Editing a nanobody against an OmpA-like domain

A tryptophan on a helix is the most distinctive residue of this site, its broad indole ring surrounded by aliphatic, polar and charged side chains. It belongs to the target, an OmpA-like domain-containing protein from Alphaproteobacteria, and the binder is a nanobody of 119 residues, numbered sequentially along its chain. Every structure and binding outcome here is computed rather than measured.

Target sequence: MFRRYPLLIALSVGLALATSVGAQQTNADTLKIYFQTGSAGISSDGRGTLDQAARLFRDGNPIVMIVAGGADTVGKPDYNLRLSIWRAQAVADGLVERGIPVDRLQVLGRGTSELAVETDDGIAKRENRVVEISWR

Starting nanobody: EVQLLESGGGEVQPGGSLRLSCAASGFTFPIYAMSWYRQAPGKQREWVSVIMRSGTTAYAESVKGRFTISRDNAKNTLYLQMSSLRAEDTAVYYCAKFDPWNVDPPDYWGQGTLVTVKP

Computed backbone of the complex, before any changes:
Amino acid sequence: MFRRYPLLIALSVGLALATSVGAQQTNADTLKIYFQTGSAGISSDGRGTLDQAARLFRDGNPIVMIVAGGADTVGKPDYNLRLSIWRAQAVADGLVERGIPVDRLQVLGRGTSELAVETDDGIAKRENRVVEISWR
Amino acid sequence: EVQLLESGGGEVQPGGSLRLSCAASGFTFPIYAMSWYRQAPGKQREWVSVIMRSGTTAYAESVKGRFTISRDNAKNTLYLQMSSLRAEDTAVYYCAKFDPWNVDPPDYWGQGTLVTVKP
Repeated sequence: MFRRYPLLIALSVGLALATSVGAQQTNADTLKIYFQTGSAGISSDGRGTLDQAARLFRDGNPIVMIVAGGADTVGKPDYNLRLSIWRAQAVADGLVERGIPVDRLQVLGRGTSELAVETDDGIAKRENRVVEISWR
Repeated sequence: EVQLLESGGGEVQPGGSLRLSCAASGFTFPIYAMSWYRQAPGKQREWVSVIMRSGTTAYAESVKGRFTISRDNAKNTLYLQMSSLRAEDTAVYYCAKFDPWNVDPPDYWGQGTLVTVKP
């Protein structure tokens, strides 16, 4: 599964194979915050995940945390692009409140690019209403 | 009181360029997402572009690659650099401020500035 989006130029998309390999290191260490349909509101579980991300930042002092928002395929593409960015910004604001410097955060929205679970258009899917936090 | 004052509209030939400005006051400009919308005659107002407090931007598909949104937080000013203008870009352009919690709709609008691209 090998996927490409503008911000992560070093990697390729969507399947298996890697190689040309400079595949981005994807790993189980990403943190995920999920959202209700049409919302960028962070739940109590999401706030717990923000606390965990802040602890990781303090302990690991990463160069940058990457906050990438997504949306499921319900709605128009422009709306989903905006919604994904608002979700990512909401998460980034929560990280700043917890002491992460704003200049150590990279915030982006993918709209319906790079779905966590591939679906046809128009399908509500909680797993795709997600912000992923990763770090380097 | 929140004020959003657009300027820079005018007439232009197809393929031309314009730069719109929006002077903002009455709120802490750097911490809010700001957007451009436009309304062509007889049509509904539509989203054009947004810039977040983080500096992250997004564009409607119809303007991507031709328009660039930017902001100057020291001057409390939002910009839209428009290039490769087409007749379908003719519209009143509005500066808009968002509520921090809502994707749509904006909570304040400017009065608008008219951009006319000759046929």

In the starting model, the target's Trp86 is met by all three binding loops of the nanobody: Ala33 from CDR1, Met52 from CDR2, and Phe98 and Val103 from CDR3. Salt bridges lie on either side, from binder Arg53 to target Asp93 and from binder Asp104 to target Arg82. The binder's framework residue Trp47 rests against the target's Asp78 and Arg82. Each variant is made from, and compared with, the best design so far, called the incumbent. Edits are always to the binder.

The Arg53→Tyr + Asp104→Glu variant is predicted to bind less tightly than the incumbent. These edits touch both salt bridges. Tyrosine removes the positive charge facing target Asp93, while glutamate keeps the negative charge facing target Arg82 but holds it one carbon farther out. The variant has no reliable modelled placement, and neither edit can be blamed separately.

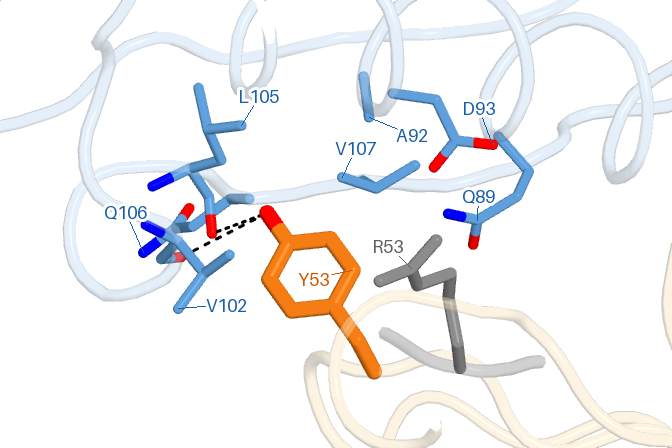
Arg53→Tyr, with the old side chain in gray, the new one in orange, and target residues including Gln89 and Asp93 in blue. Dashes in these pictures mark polar contacts in a single prediction; the text goes by what most predictions agree on, which may be fewer bonds.

With Met52→Tyr, the binder underperforms the incumbent in the prediction. Methionine's flexible chain lies across the target's Ile85, Trp86 and Gln89. Where tyrosine would sit is uncertain, but a rigid ring is plausibly less able to follow that uneven surface.

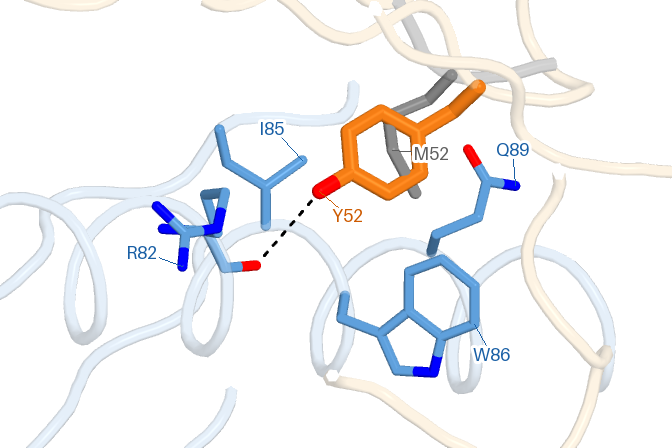
Met52→Tyr beside the target's Arg82, Ile85, Trp86 and Gln89.

When introduced into this binder, Met52→Leu + Ala58→Leu greatly impairs predicted binding. Ala58, also in CDR2, ordinarily sets its methyl group against target Leu81. The new side chains are hydrophobic like the old ones, yet no dependable complex emerges. Branching at position 52, bulk at position 58, or both may be responsible.

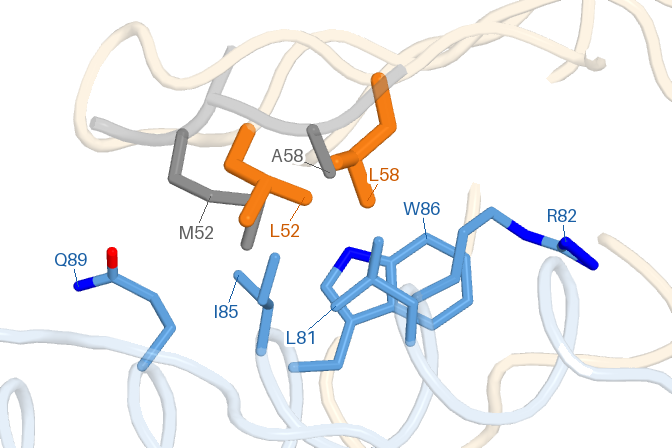
Met52→Leu + Ala58→Leu with the target's Leu81, Ile85, Trp86 and Gln89.

If the binder undergoes Arg53→Ser, its complex is expected to form about as readily as before, so the starting design stays. The similar outcome conceals a shift of the whole binder. Ser53 touches target Val107 instead of Gln89 and Asp93, and the binder's Ala33 and Trp47 lose their contacts with the helix. In exchange, binder Thr28 and Ile31 reach target Val102, and binder Tyr32 hydrogen-bonds to target Asp93. The new arrangement seems to compensate for the missing salt bridge.

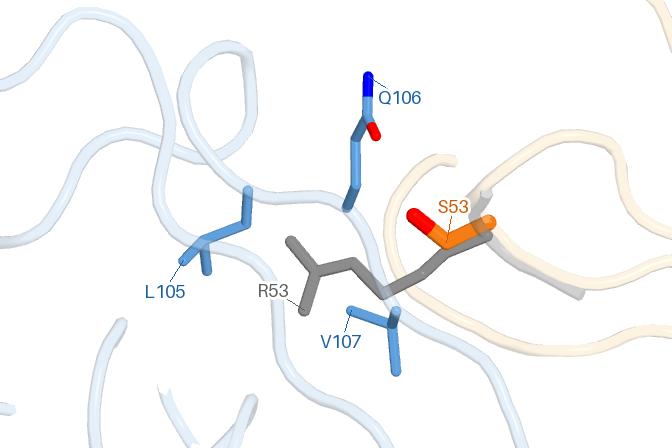
Arg53→Ser near the target's Leu105, Gln106 and Val107, with the old binder laid onto the new pose.

Taken alone, Thr56→Val gives a binder predicted to hold the target less tightly than the incumbent. In CDR2, Thr56 leans on target Ile85 and hydrogen-bonds to the backbone of target Val107. Valine keeps the branched shape but replaces the hydroxyl with a methyl. Its contacts cannot be assigned reliably, though one inference is that this much bulk sits poorly beside a backbone it cannot bond to.

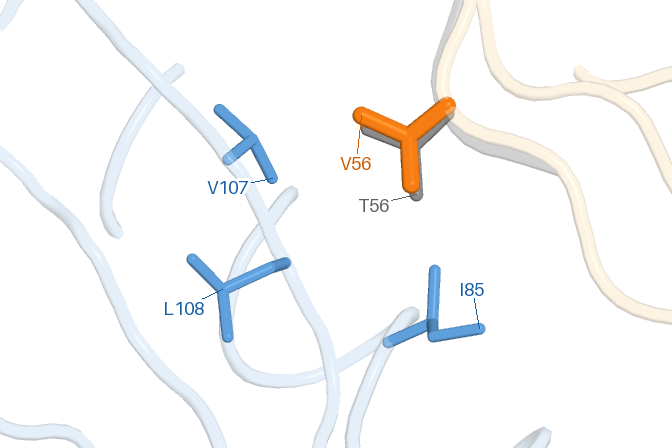
Thr56→Val by the target's Ile85, Val107 and Leu108, with the variant laid onto the earlier design's pose.

With Val103→Pro, the modelled binder performs much like the incumbent, and the edit is not kept. Valine touches the target's Leu83 and Trp86, whereas proline retains only Trp86. Binder Val50 now also meets that tryptophan, which may offset the loss.

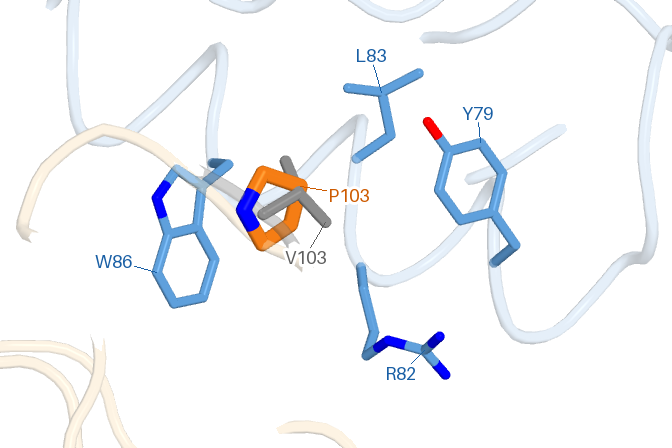
Val103→Pro among the target's Tyr79, Arg82, Leu83 and Trp86.

Introducing Ala33→Val severely impairs computed binding. Alanine lies directly against target Trp86, and with valine the binder finds no convincing position. A likely reading is that the space beside the indole has room for little more than a methyl group. Extra hydrophobic surface helps only where it fits.

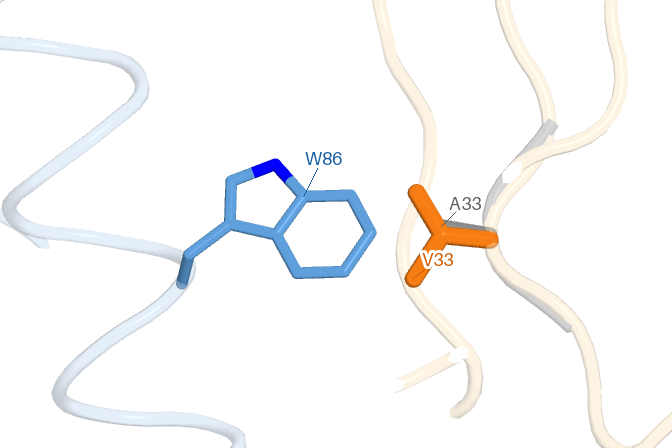
Ala33→Val next to the target's Trp86, with the variant laid onto the earlier design's pose.

If the binder undergoes Ser54→Gly + Phe98→Tyr, its complex is expected to form far more readily, and this variant becomes the incumbent. In CDR2, Ser54 hydrogen-bonds to target Gln89 through both backbone and side chain and touches target Val107, while glycine only grazes Gln89. Tyr98 lies against target Trp86 as phenylalanine does, and binder Asp104 gains a contact with target Tyr79. These contacts do not explain so large a gain. Glycine may let the loop turn more comfortably, or tyrosine's hydroxyl may suit a partly exposed position, but the credit belongs to the pair.

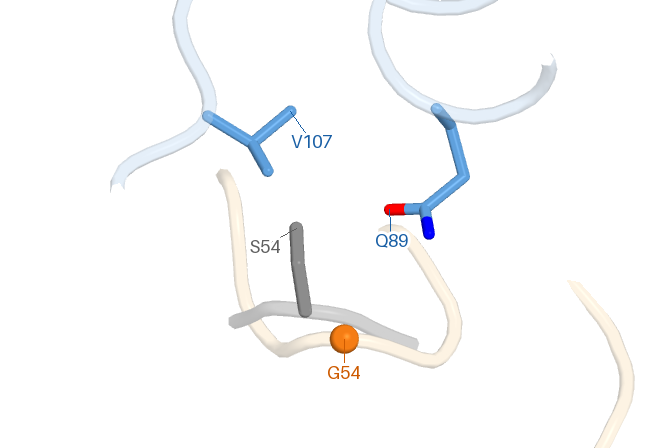
Ser54→Gly with the target's Gln89 and Val107.

On its own, Val103→Leu is predicted to loosen binding relative to the new incumbent. Although longer than valine, leucine loses target Leu83 and keeps only Trp86. Proline gives up the same contact without an evident penalty, so the cost may come from fitting a larger side chain here, or from the lack of a compensating contact.

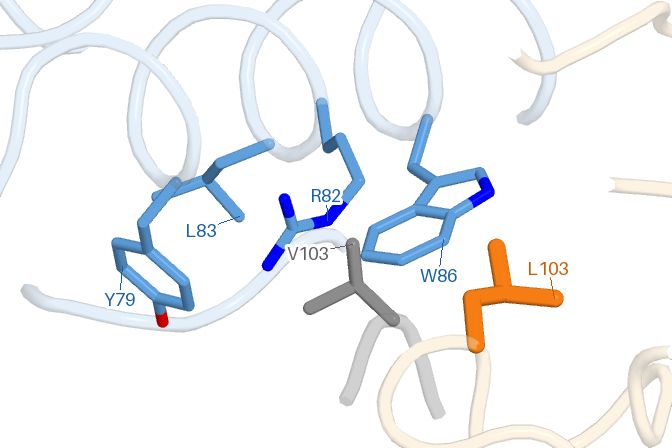
Val103→Leu among the target's Tyr79, Arg82, Leu83 and Trp86.

Carrying Trp101→Asn + Asp104→Glu, the binder is computed to underperform the incumbent. Neither tryptophan nor asparagine at CDR3 position 101 makes lasting contact with the target. Glu104 preserves the salt bridge to target Arg82 and lies against that residue, but no longer touches target Tyr79. The longer acid may fit less well, or Trp101 may help shape the loop; this variant cannot distinguish the two.

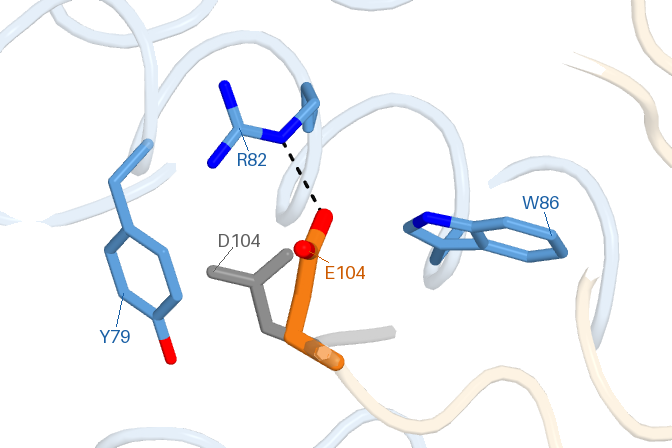
Asp104→Glu near the target's Tyr79, Arg82 and Trp86.

When introduced into this binder, Thr56→Ala improves predicted binding, and it joins Gly54 and Tyr98 in the incumbent. Alanine gives up the hydrogen bond to the backbone of target Val107 and instead nestles against both Ile85 and Val107. Together with the earlier valine result, this suggests that a small, unbranched side chain fits best. A hydrogen bond need not be a net gain, since its partners must shed water to form it.

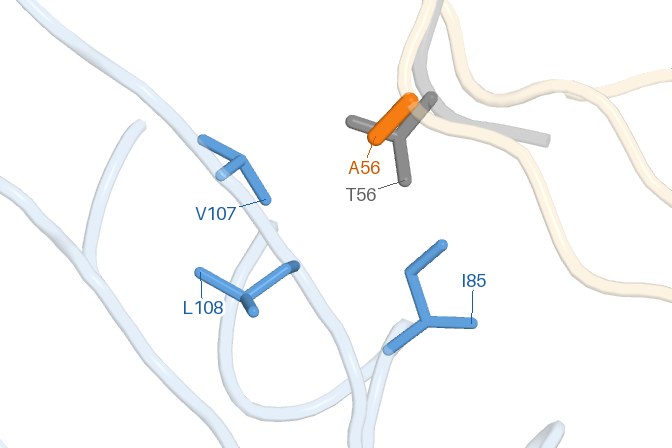
Thr56→Ala beside the target's Ile85, Val107 and Leu108.

After Met52→Leu + Asp104→Glu, the complex is expected to form far less readily. Leucine still touches the target's Ile85, Trp86 and Gln89, and glutamate keeps the salt bridge while contacting target Tyr79 and Arg82. The losses appear elsewhere: binder Trp47 leaves target Leu81, which it touches in the incumbent, and binder Ala56 leaves target Ile85. Seemingly conservative edits may thus keep their own partners while unsettling the packing around them.

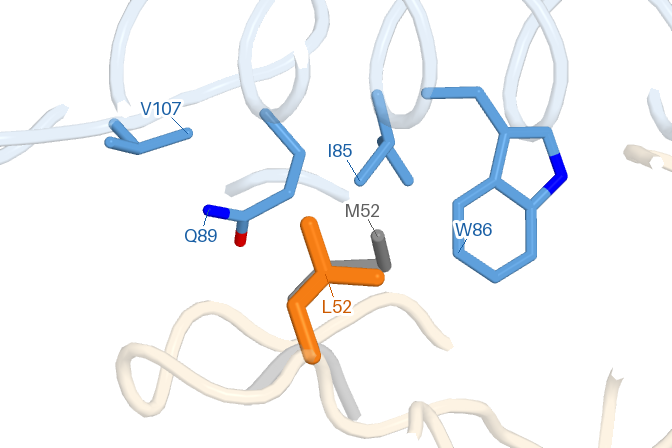
Met52→Leu with the target's Ile85, Trp86, Gln89 and Val107.

The Met52→Tyr + Ala58→Ile variant is predicted to bind far less tightly than the incumbent. It puts a ring where methionine meets the target's Ile85, Trp86 and Gln89, and a branched chain where alanine meets target Leu81. No trustworthy arrangement results. Crowding against the helix is a reasonable inference, consistent with the earlier edits at these positions.

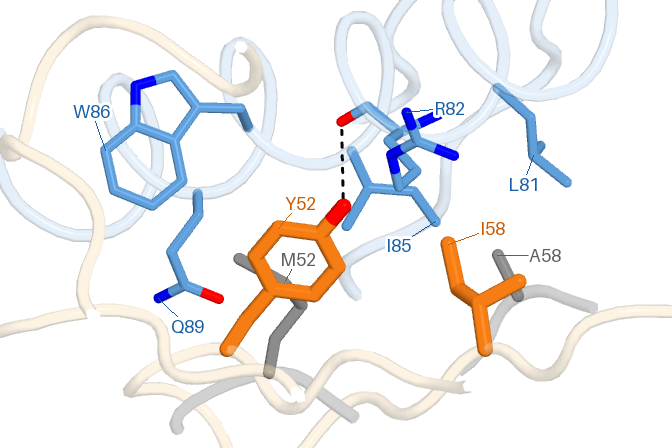
Met52→Tyr + Ala58→Ile with the target's Leu81, Ile85, Trp86 and Gln89.

With Met52→Asn, the modelled binder falls short of the incumbent. Asparagine keeps target Ile85 and hydrogen-bonds to target Gln89, but does not reach Trp86. Binder Val50 and Tyr98 pick up target Arg82, while binder Ala56 loses Ile85. A short polar side chain apparently cannot replace methionine's long nonpolar reach, even with an added hydrogen bond.

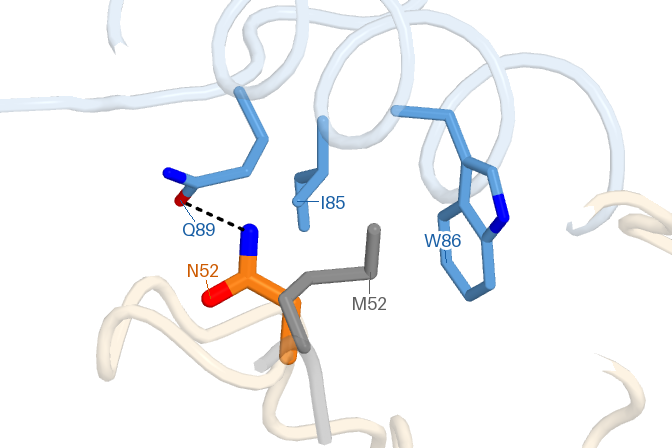
Met52→Asn beside the target's Ile85, Trp86 and Gln89.

Introducing Arg53→Lys + Ala56→Ser has little effect on predicted binding, and the incumbent stands. Lysine maintains the salt bridge to target Asp93 without arginine's contact with target Gln89. Serine stays against target Val107 but parts from Ile85. The pair is probably tolerated because it preserves a positive charge at one position and a small size at the other.

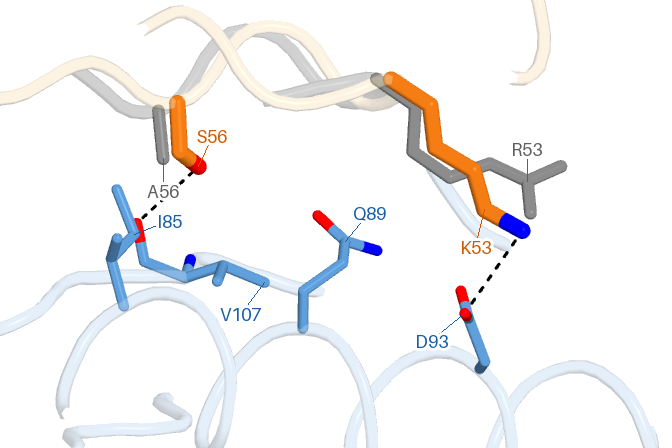
Arg53→Lys + Ala56→Ser with the target's Ile85, Gln89, Asp93 and Val107.

If the binder undergoes Arg53→Asn, its complex is expected to form far less readily. Asparagine still touches target Gln89, but the salt bridge to target Asp93 becomes a hydrogen bond from an uncharged side chain, and binder Trp47 loses target Leu81. Charge and reach therefore seem important in this arrangement. Serine, also uncharged, escapes a penalty in the starting design, but there the whole binder moves.

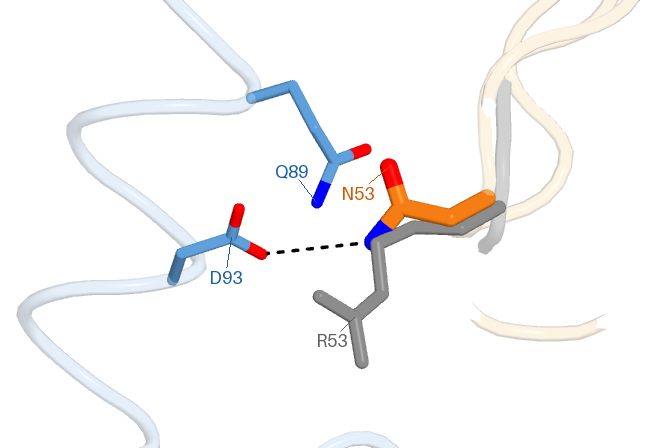
Arg53→Asn near the target's Gln89 and Asp93.

The Ala33→Gly + Met52→Trp variant is predicted to bind far less tightly than the incumbent, and it is not kept. Glycine removes the methyl group that rests on target Trp86, while tryptophan puts a large, rigid double ring where methionine follows the target's Ile85, Trp86 and Gln89. The binder cannot be placed with any assurance, so its new contacts are unknown. Lost packing at position 33, crowding at position 52, or both could account for the drop.

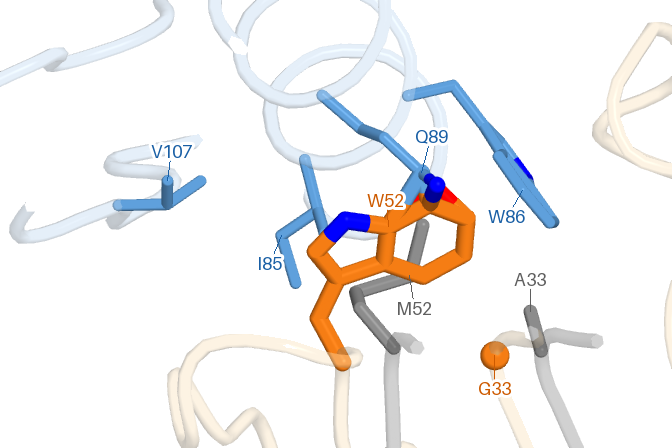
Ala33→Gly + Met52→Trp with the target's Ile85, Trp86, Gln89 and Val107.

The best design overall carries Ser54→Gly + Thr56→Ala + Phe98→Tyr. It is predicted to bind far better than the starting nanobody, and its interface is modelled with confidence.

Final nanobody: EVQLLESGGGEVQPGGSLRLSCAASGFTFPIYAMSWYRQAPGKQREWVSVIMRGGATAYAESVKGRFTISRDNAKNTLYLQMSSLRAEDTAVYYCAKYDPWNVDPPDYWGQGTLVTVKP

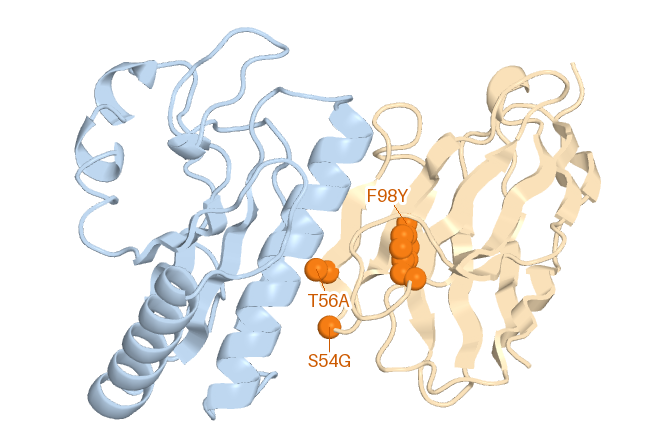
The whole final complex, with the target in pale blue, the binder in pale orange, and the side chains that differ from the start as orange spheres.

The predictions favor a binder that closely surrounds the target's Trp86, using a small alanine at position 33, a flexible methionine at 52, an aromatic ring at 98 and a compact valine or proline at 103. They favor complementary charges on either side: arginine, or probably lysine, at binder position 53 for target Asp93, and aspartate at 104 for target Arg82. Binder Trp47 and Ala58 cover the helix around target Leu81, and a small residue at binder position 56, preferably alanine, suits the target's Ile85 and Val107. Glycine at 54 and tyrosine at 98 are favored as a pair.

The predictions argue against replacing the binder's Met52, putting valine at 33 or 56, enlarging 103 to leucine, or removing the charge at 53 while the binder stays in this position. Glycine at 33, larger side chains at 58 and glutamate at 104 also warrant caution, though they appear only alongside other edits. On this surface, a close fit seems to count for more than added bulk or extra hydrogen bonds.